# Reshaping an antibody interface against a HicB-like antitoxin

The target is a bacterial protein containing a HicB-like antitoxin domain: MELTAVLTPAEEGGYVALNPETGTTTQGETVEEAIANLQEATALYLSEFPIPAPGHPLVTTFSVPAHASSPAFRELR

The starting binder is an antibody Fv: VH: QITLKESGPTLVKPTQTLTLTCTVSGFSVAYVSINWIRQPPGKALEWLGVIYLDDDKNYNAAFMSRLTITKDNSKNQVVLTMNNMDPVDTATYYCARSDPESSYRVFFYWGQGTLVTVSS VL: DIQMTQSPSSLSASVGDRVTITCKASQDIRKRLAWYQQKPGKAPKLLIYDASTLHTGVPDRFSGSGYGTDFTFTISSLQPEDIATYFCQQARSSPPTFGQGTKLEIK

Structure prediction before any mutation:
């Protein structure tokens, strides 16, 4: 079963890993370690709370105005 | 009702191979990593290694040359094998697991431990 | 490997006393420190992880603090059942490594 990992650099160093399909999260010192820990947390979660056919999330980016360095107008309506 | 229990011989002669079995209940080793940790009498705990849910392994470099960890998911068991035992390897041996969503590399559940004496 | 050094190695205190144990890491471990209690003939029991997070079911007289290399474990009011050896453990790097322990006794 293929699931989604979303990784964010932690403020104190290392990475936080999130699985959107289950809402499980873990941490690790490296990307690889954070994913390995997420695999374990998510597998354990699914062993108790199965999701038979999870929909895979679409992951994308979007822009927001830079608060301090780019006070551009929002588009006028 | 998560439990872990170590079993195996309590006396081993120098140069012999130690084999210990960790039998777990309340969860499956197919979905969680299991660690082996030992404590020589009156000394600090020493981490030996871990086997992950996918059979990947990480061993403490100090023991890597003589240490093997394997598992059998159908029996819910993890096996520690340590070659060439020496009297300095006399210790209580524990299997342990973490709680992945709480903290990694921290040991939340421990077996009761088994004392292994290495003596002629 | 990261070395963990505890102080003191042993400690004698009276019921109701505030007890403090320190742990020093040879390298920066951020907040990645755990504290365990071990009674004679028993496995270690996790008390605190990530320096200050109390494990479920642990009494609130136990607390921890610190960041980086210097960490403190405190029992605010010592109880008779707190007689044990206490260990710190770093969880930042493999291999995880343990302090040598602090043996706590009642006067």
């Amino acid at each position: 079963m293929e699931l989604t990992a979303v990784l964010t650099p932690a403020e104190e160093g290392g990475y936080v890993a999130l699985n959107p399909e289950t809402g499980t999260t873990t941490q690790g010192e490296t990307v690889e370690e954070a994913i390995a820990n997420l695999q374990e947390a998510t597998a354990l979660y699914l062993s108790e709370f199965p999701i038979p056919a999870p929909g895979h999330p679409l992951v994308t980016t979007f822009s927001v105005p830079a608060h301090a360095s780019s006070p551009a107008f929002r588009e006028l309506r | 009702q998560i439990t872990l229990k170590e079993s195996g011989p309590t006396l081993v002669k120098p140069t012999q191979t130690l084999t210990l079995t960790c039998t777990v209940s309340g969860f499956s080793v197919a979905y969680v990593s299991i660690n082996w940790i030992r404590q020589p009498p009156g000394k600090a705990l020493e981490w030996l290694g871990v086997i992950y849910l996918d059979d990947d392994k990480n061993y403490n470099a100090a023991f890597m040359s003589r240490l093997t960890i394997t598992k059998d998911n159908s029996k819910n068991q993890v096996v520690l094998t340590m070659n060439n035992m020496d009297p300095v390897d006399t210790a209580t041996y524990y299997c342990a697991r973490s709680d992945p969503e709480s903290s990694y590399r921290v040991f939340f559940y421990w077996g009761q431990g088994t004392l292994v004496t290495v003596s002629s | 490997d990261i070395q963990m050094t505890q102080s003191p190695s042993s400690l004698s205190a009276s019921v109701g006393d505030r007890v403090t144990i320190t742990c020093k890491a040879s390298q920066d471990i951020r907040k990645r420190l755990a504290w365990y209690q071990q009674k004679p003939g028993k496995a270690p029991k996790l008390l605190i992880y990530d320096a200050s997070t109390l494990h479920t079911g642990v009494p609130d007289r136990f607390s921890g603090s610190g960041y980086g290399t210097d960490f403190t474990f405190t029992i605010s009011s010592l109880q008779p059942e707190d007689i044990a050896t206490y260990f710190c453990q770093q969880a930042r790097s493999s291999p995880p490594t343990f302090g040598q322990g602090t043996k706590l006794e009642i006067k």

The site spans a target strand around T24 to G28, a helical face from E33 to S47, and a neighboring patch at E12 and G13. It is acidic, with E12, E29, E33 and E40, but also offers nonpolar surface at A41, A43 and L44.

Numbering is sequential along each chain. Binder residues are labeled VH or VL, and unlabeled residues belong to the target. Each trial mutates the parent sequence, meaning the best design so far. All structures and binding effects here are computed, not measured.

## Trial 1: VH Y31P/N58H

In CDR-H1, VH Y31 rests against target A43 and S47, while VH N58 has no stable contact. Applied to the parent sequence, VH Y31P/N58H is predicted to favor binding, and both mutations carry forward.

VH P31 now meets A43 and L44, and VH H58 stays unengaged. VH V32 loses contact with E40, and VH Y104 with N37. A compact ring may suit this nonpolar patch, although proline's contribution is not isolated.

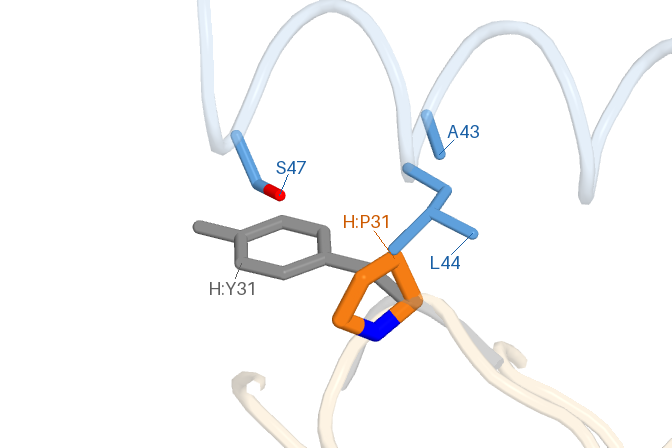
VH Y31P beside A43, L44 and S47, with the old side chain gray, the new one orange and target residues blue. Each close-up shows one of several predicted models, with close polar atoms joined by dashes; some don't hold up in repeat predictions, and the text doesn't count them.

## Trial 2: VH P31H/D54L/E101F

VH P31 touches A43 and L44, and VH D54 lacks a steady partner. In CDR-H3, VH E101 lies against T24 and hydrogen-bonds to the T25 backbone. When these mutations are introduced, the modelled complex is weaker.

No reliable pose emerges. Phenylalanine's side chain cannot hydrogen-bond to the strand, which may be part of the cost.

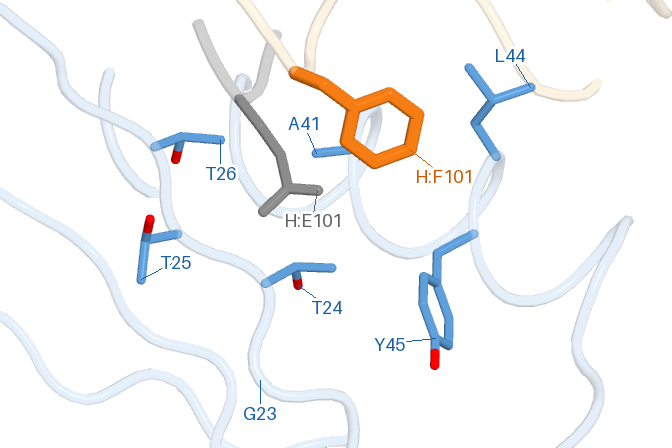
VH E101F near target T24, T25, A41 and L44.

## Trial 3: VH Y104F and VL R92S

VH Y104 covers Q27, G28, E29 and E33 and hydrogen-bonds to E29, which also forms a salt bridge with VL R92 in CDR-L3. Due to these mutations, the predicted interaction is undermined.

The new geometry is uncertain, but removing both a hydroxyl and a positive charge plausibly leaves E29 short of partners.

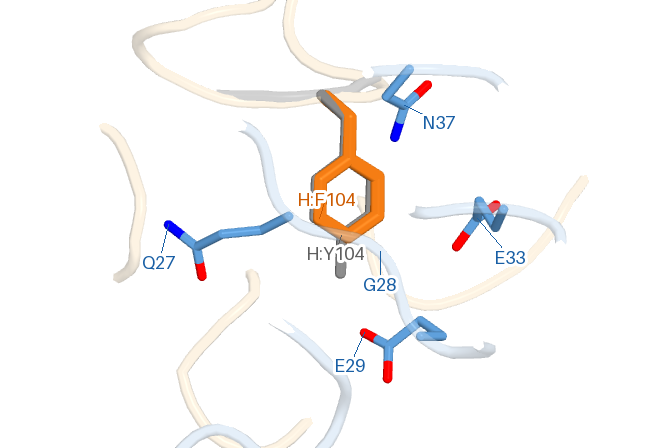
VH Y104F near target Q27, G28, E29 and E33.

## Trial 4: VH E101D and VL R92S

VH E101 reaches the T25 backbone, and VL R92 pairs with E29. Versus the parent sequence, this variant is predicted to be much the weaker binder.

It cannot be placed with confidence. Since trial 3 shares VL R92S, the larger loss hints that aspartate, one methylene shorter than glutamate, reaches the strand poorly.

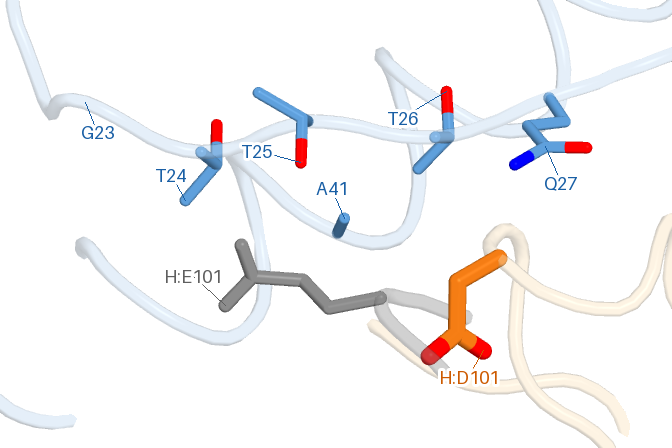
VH E101D, overlaid on the parent's pose, near target T24, T25 and T26.

## Trial 5: VH V32I/S33E/R105H

VH V32 touches L44, VH S33 hydrogen-bonds to E40 through backbone and side chain, and VH R105 forms a salt bridge with target E33. This combination is expected to weaken the complex greatly.

Its contacts are unresolved. Charge is a likely cause, since an acid arrives beside E40 while mostly neutral histidine replaces the partner of E33.

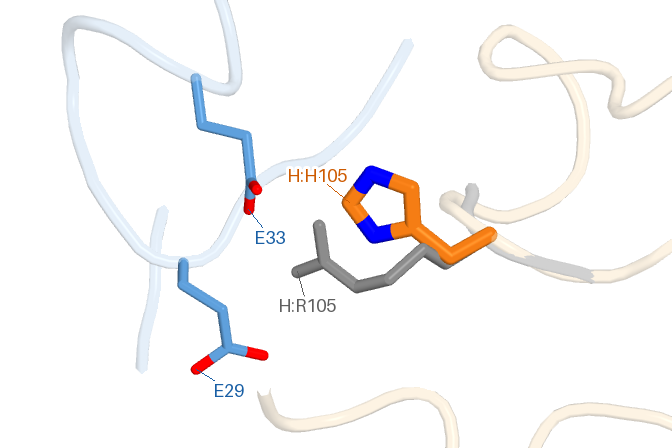
VH R105H, overlaid on the parent's pose, near target E29 and E33.

## Trial 6: VH P100I/S102R

In CDR-H3, VH P100 sits on E40 and A41, while VH S102 makes no lasting contact. Applied to the parent sequence, the pair favors binding in the prediction and is kept.

VH I100 retains those partners and adds T26 and N37, spanning strand and helix. VH R102 only grazes Q27. Broader packing and added positive charge near an acidic site could both help.

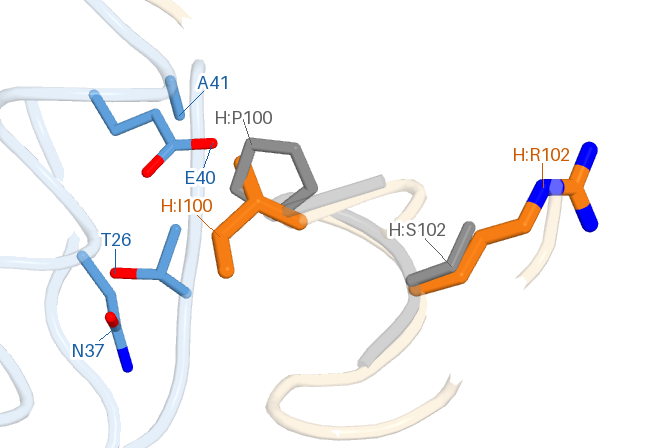
VH P100I/S102R with target T26, N37, E40 and A41.

## Trial 7: VH P31L/V32N/R105Y

VH P31 and VH V32 together cover A43 and L44, and VH R105 pairs with E33. With these mutations introduced, the computed complex is far weaker.

No dependable arrangement is found. Asparagine may be too polar beside L44, and tyrosine cannot supply a salt bridge.

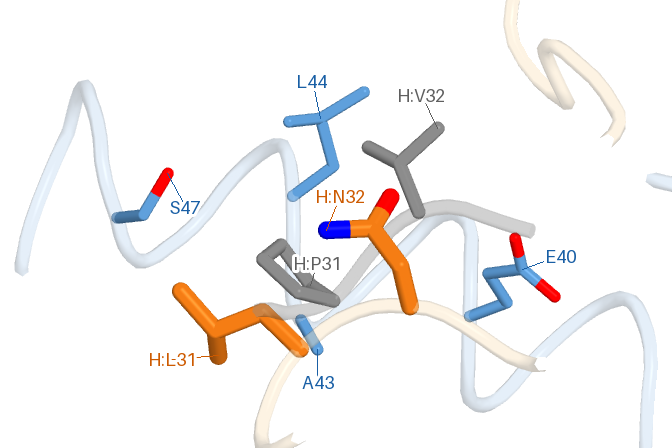
VH P31L/V32N near target E40, A43, L44 and S47.

## Trial 8: VL R30S/R92T

Both arginines form salt bridges with E29. VL R30, in CDR-L1, also touches G13 and hydrogen-bonds to the E12 backbone. Due to VL R30S/R92T, the modelled interaction is severely undermined.

VL S30 keeps the backbone bond, but VL T92 merely brushes E29 and both salt bridges disappear. Small polar groups apparently cannot stand in for this charged pair.

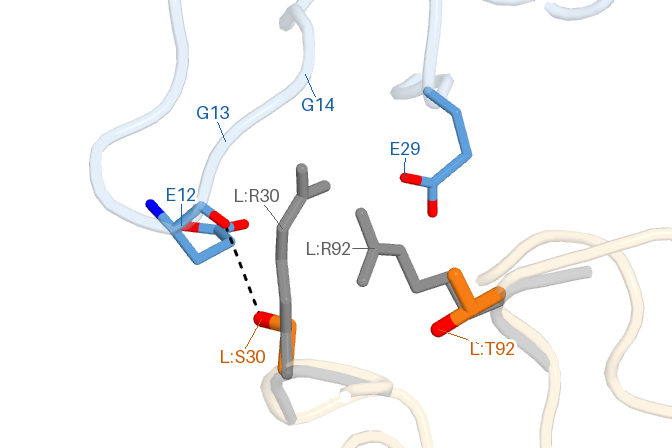
VL R30S/R92T with target E12, G13 and E29.

## Trial 9: VH I100P/E101F

VH I100 spans T26 and the helix, while VH E101 holds T24 and T25. Versus the parent sequence, this variant is expected to bind far more weakly.

VH P100 contacts E40, A41 and L44, and VH F101 also settles on A41 and L44. Both positions lose the strand, suggesting that extra helix packing cannot compensate.

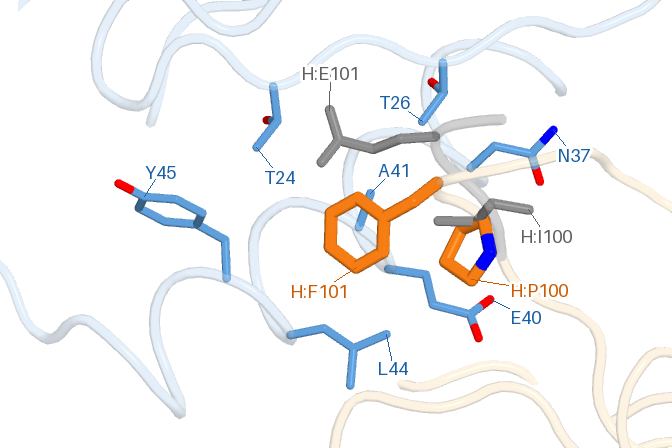
VH I100P/E101F with target T24, T26, A41 and L44.

## Trial 10: VH S28H/L53I and VL R32L

VH S28 has no regular partner, VH L53 in CDR-H2 leans on Q39, and VL R32 scarcely reaches E29. Note that these mutations are expected to weaken the complex substantially.

The variant has no trustworthy pose, and the modest original contacts do not explain so large a loss.

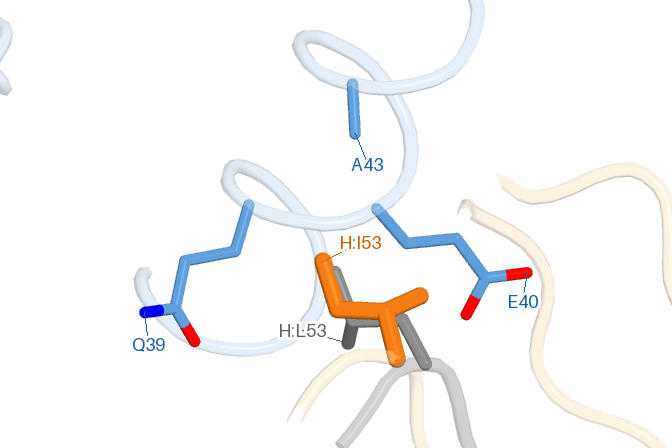
VH L53I near target Q39, E40 and A43.

## Trial 11: VH I100F and VL R92K

VH I100 contacts T26, N37, E40 and A41, and VL R92 pairs with E29. Applied to the parent sequence, these mutations are predicted to disfavor binding.

VL K92 preserves the salt bridge. VH F100, however, keeps only N37 and E40, and VH E101 loses its bond to T25. The aromatic ring may be too bulky to sit between strand and helix.

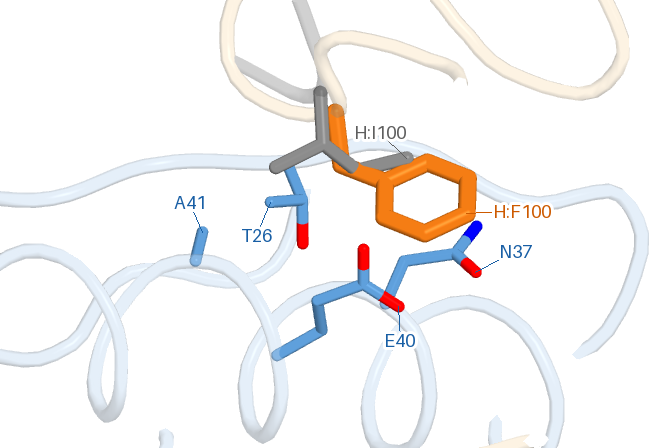
VH I100F with target T26, N37, E40 and A41.

## Trial 12: VH I100A/R102K

VH I100 packs between strand and helix, and VH R102 skims Q27. When VH I100A/R102K is introduced, the predicted complex is weaker.

VH A100 makes only faint contact with T25, T26, N37 and A41, while VH K102 skims Q27 as arginine does. Alanine probably underfills the space.

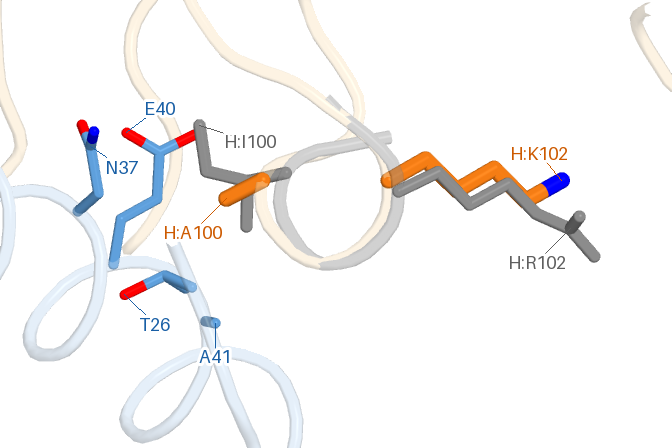
VH I100A/R102K with target T26, N37, E40 and A41.

## Trial 13: VH P31R/Y104L and VL K31R

VH P31 meets A43 and L44, VH Y104 lies across Q27 to E29 and E33, and VL K31 forms a salt bridge with E12. Due to these mutations, the computed interaction is strongly undermined.

The binding mode is unclear. Leucine lacks tyrosine's flat ring and hydroxyl, and arginine may fit the nonpolar helix patch poorly.

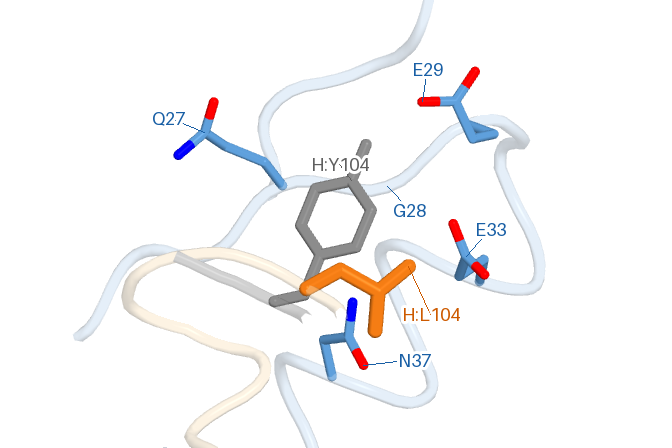
VH Y104L, overlaid on the parent's pose, near target Q27, G28 and E29.

## Trial 14: VH P31D/I100P/E101H

VH P31 contacts the helix, VH E101 the strand, and VH I100 both. Versus the parent sequence, this variant is modelled as a much weaker binder.

No pose is convincing. Burying aspartate against A43 and L44 could be costly, and proline may give up the wider reach of isoleucine.

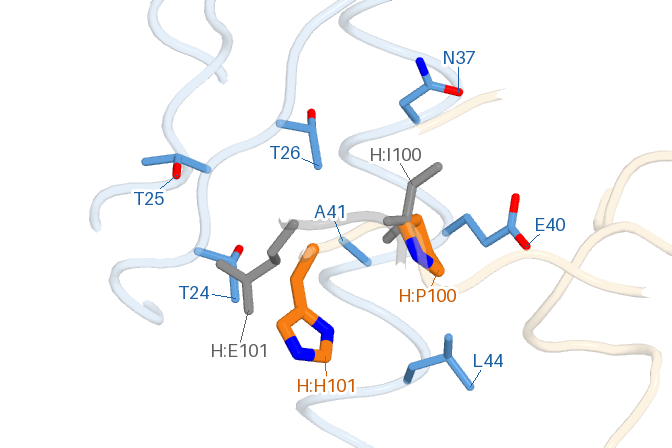
VH I100P/E101H near target T24, T25, T26 and A41.

## Trial 15: VH S28N/R102L/R105Y

VH S28 makes no consistent contact, VH R102 lightly touches Q27, and VH R105 pairs with E33. This set is expected to weaken the complex sharply.

New contacts cannot be assigned, but stripping two arginines from CDR-H3 likely reduces attraction to the acidic surface.

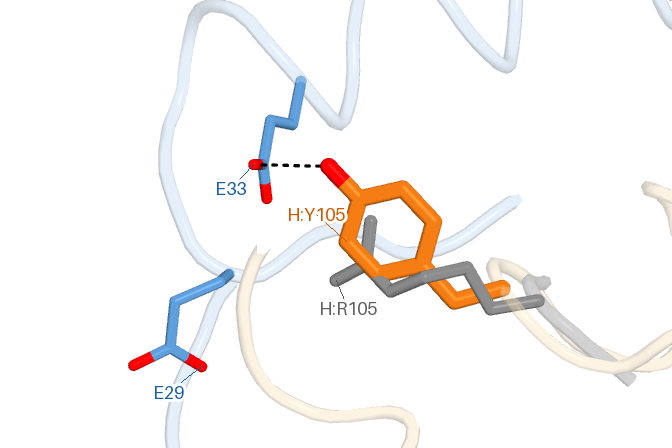
VH R105Y near target E29 and E33.

## Trial 16: VH E101P and VL R30E

VH E101 bonds to the T25 backbone, and VL R30 engages E12, G13 and E29. Applied to the parent sequence, the pair strongly disfavors predicted binding.

The placement is unreliable. Charge reversal probably repels E29, while proline removes a hydrogen-bonding side chain and constrains the loop.

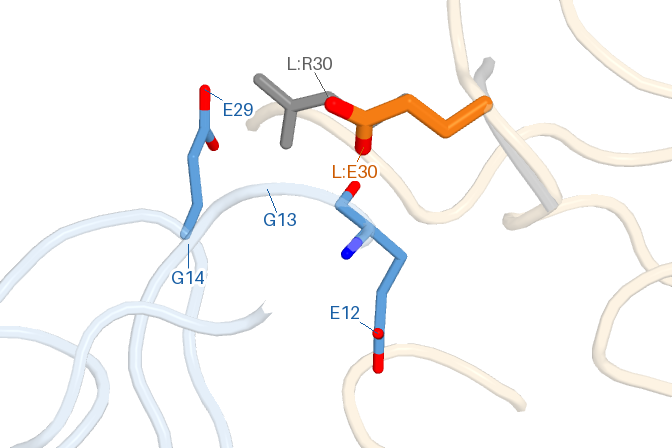
VL R30E near target E12, G13 and E29.

## Trial 17: VH V32H/Y104N and VL R30H

VH V32 rests on L44, while VH Y104 and VL R30 converge on E29. When these mutations are introduced, the modelled complex is far weaker.

No clear orientation results. Losing the aromatic surface and a positive charge together may loosen the cluster around E29.

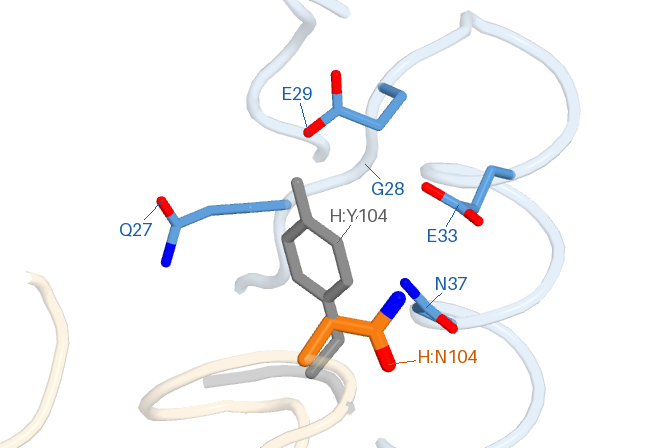
VH Y104N, overlaid on the parent's pose, near target Q27, E29 and E33.

## Trial 18: VH S98Y/E101Q and VL H55D

VH S98 in CDR-H3 and VL H55 in CDR-L2 have no persistent contacts, while VH E101 holds T24 and T25. Due to these mutations, the predicted interaction is reinforced, and all three are kept.

VH Q101 preserves the strand contacts and adds A41, and VH R102 gains a backbone hydrogen bond to Q27. VH Y98 just grazes E40, and VL D55 remains unengaged. Glutamine plausibly offers glutamate's reach without its repulsive charge, though no variant tests it alone.

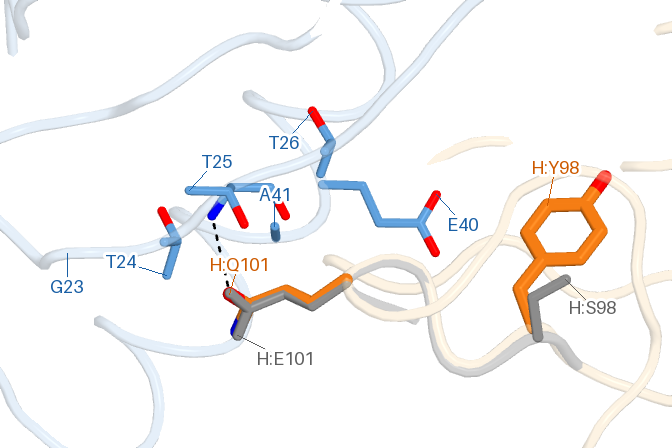
VH S98Y/E101Q with target T24, T25, E40 and A41.

## What this target wants from a binder

The best design comes from trial 18 and is predicted to bind far better than the start. It carries VH Y31P/N58H/S98Y/P100I/E101Q/S102R and VL H55D.

Final sequence: VH: QITLKESGPTLVKPTQTLTLTCTVSGFSVAPVSINWIRQPPGKALEWLGVIYLDDDKHYNAAFMSRLTITKDNSKNQVVLTMNNMDPVDTATYYCARYDIQRSYRVFFYWGQGTLVTVSS VL: DIQMTQSPSSLSASVGDRVTITCKASQDIRKRLAWYQQKPGKAPKLLIYDASTLDTGVPDRFSGSGYGTDFTFTISSLQPEDIATYFCQQARSSPPTFGQGTKLEIK

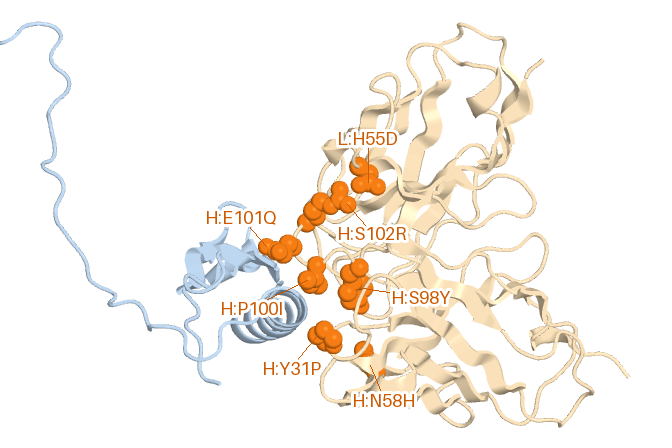
The final complex, with the target pale blue, the binder pale orange and mutated side chains as orange spheres.

The final interface is modelled with moderate confidence, and because mutations come in groups, preferences at single positions are inferences.

The predictions favor positive side chains facing the target's glutamates: VL R30 and VL R92 at E29, VL K31 at E12, and VH R105 at E33. They also favor hydroxyl-bearing partners, with VH S33 at E40 and aromatic VH Y104 at E29. Between strand and helix, VH position 100 does best with a medium, branched aliphatic side chain, and VH position 101 with a polar one long enough to reach the T25 backbone, such as glutamine. Compact, nonpolar VH P31 and VH V32 suit the A43 and L44 patch, with VH L53 resting on Q39.

The predictions argue against removing the salt bridges, placing acids directly opposite E29 or E40, overfilling or underfilling the space at VH position 100, and trading the strand hydrogen bond for hydrophobic bulk.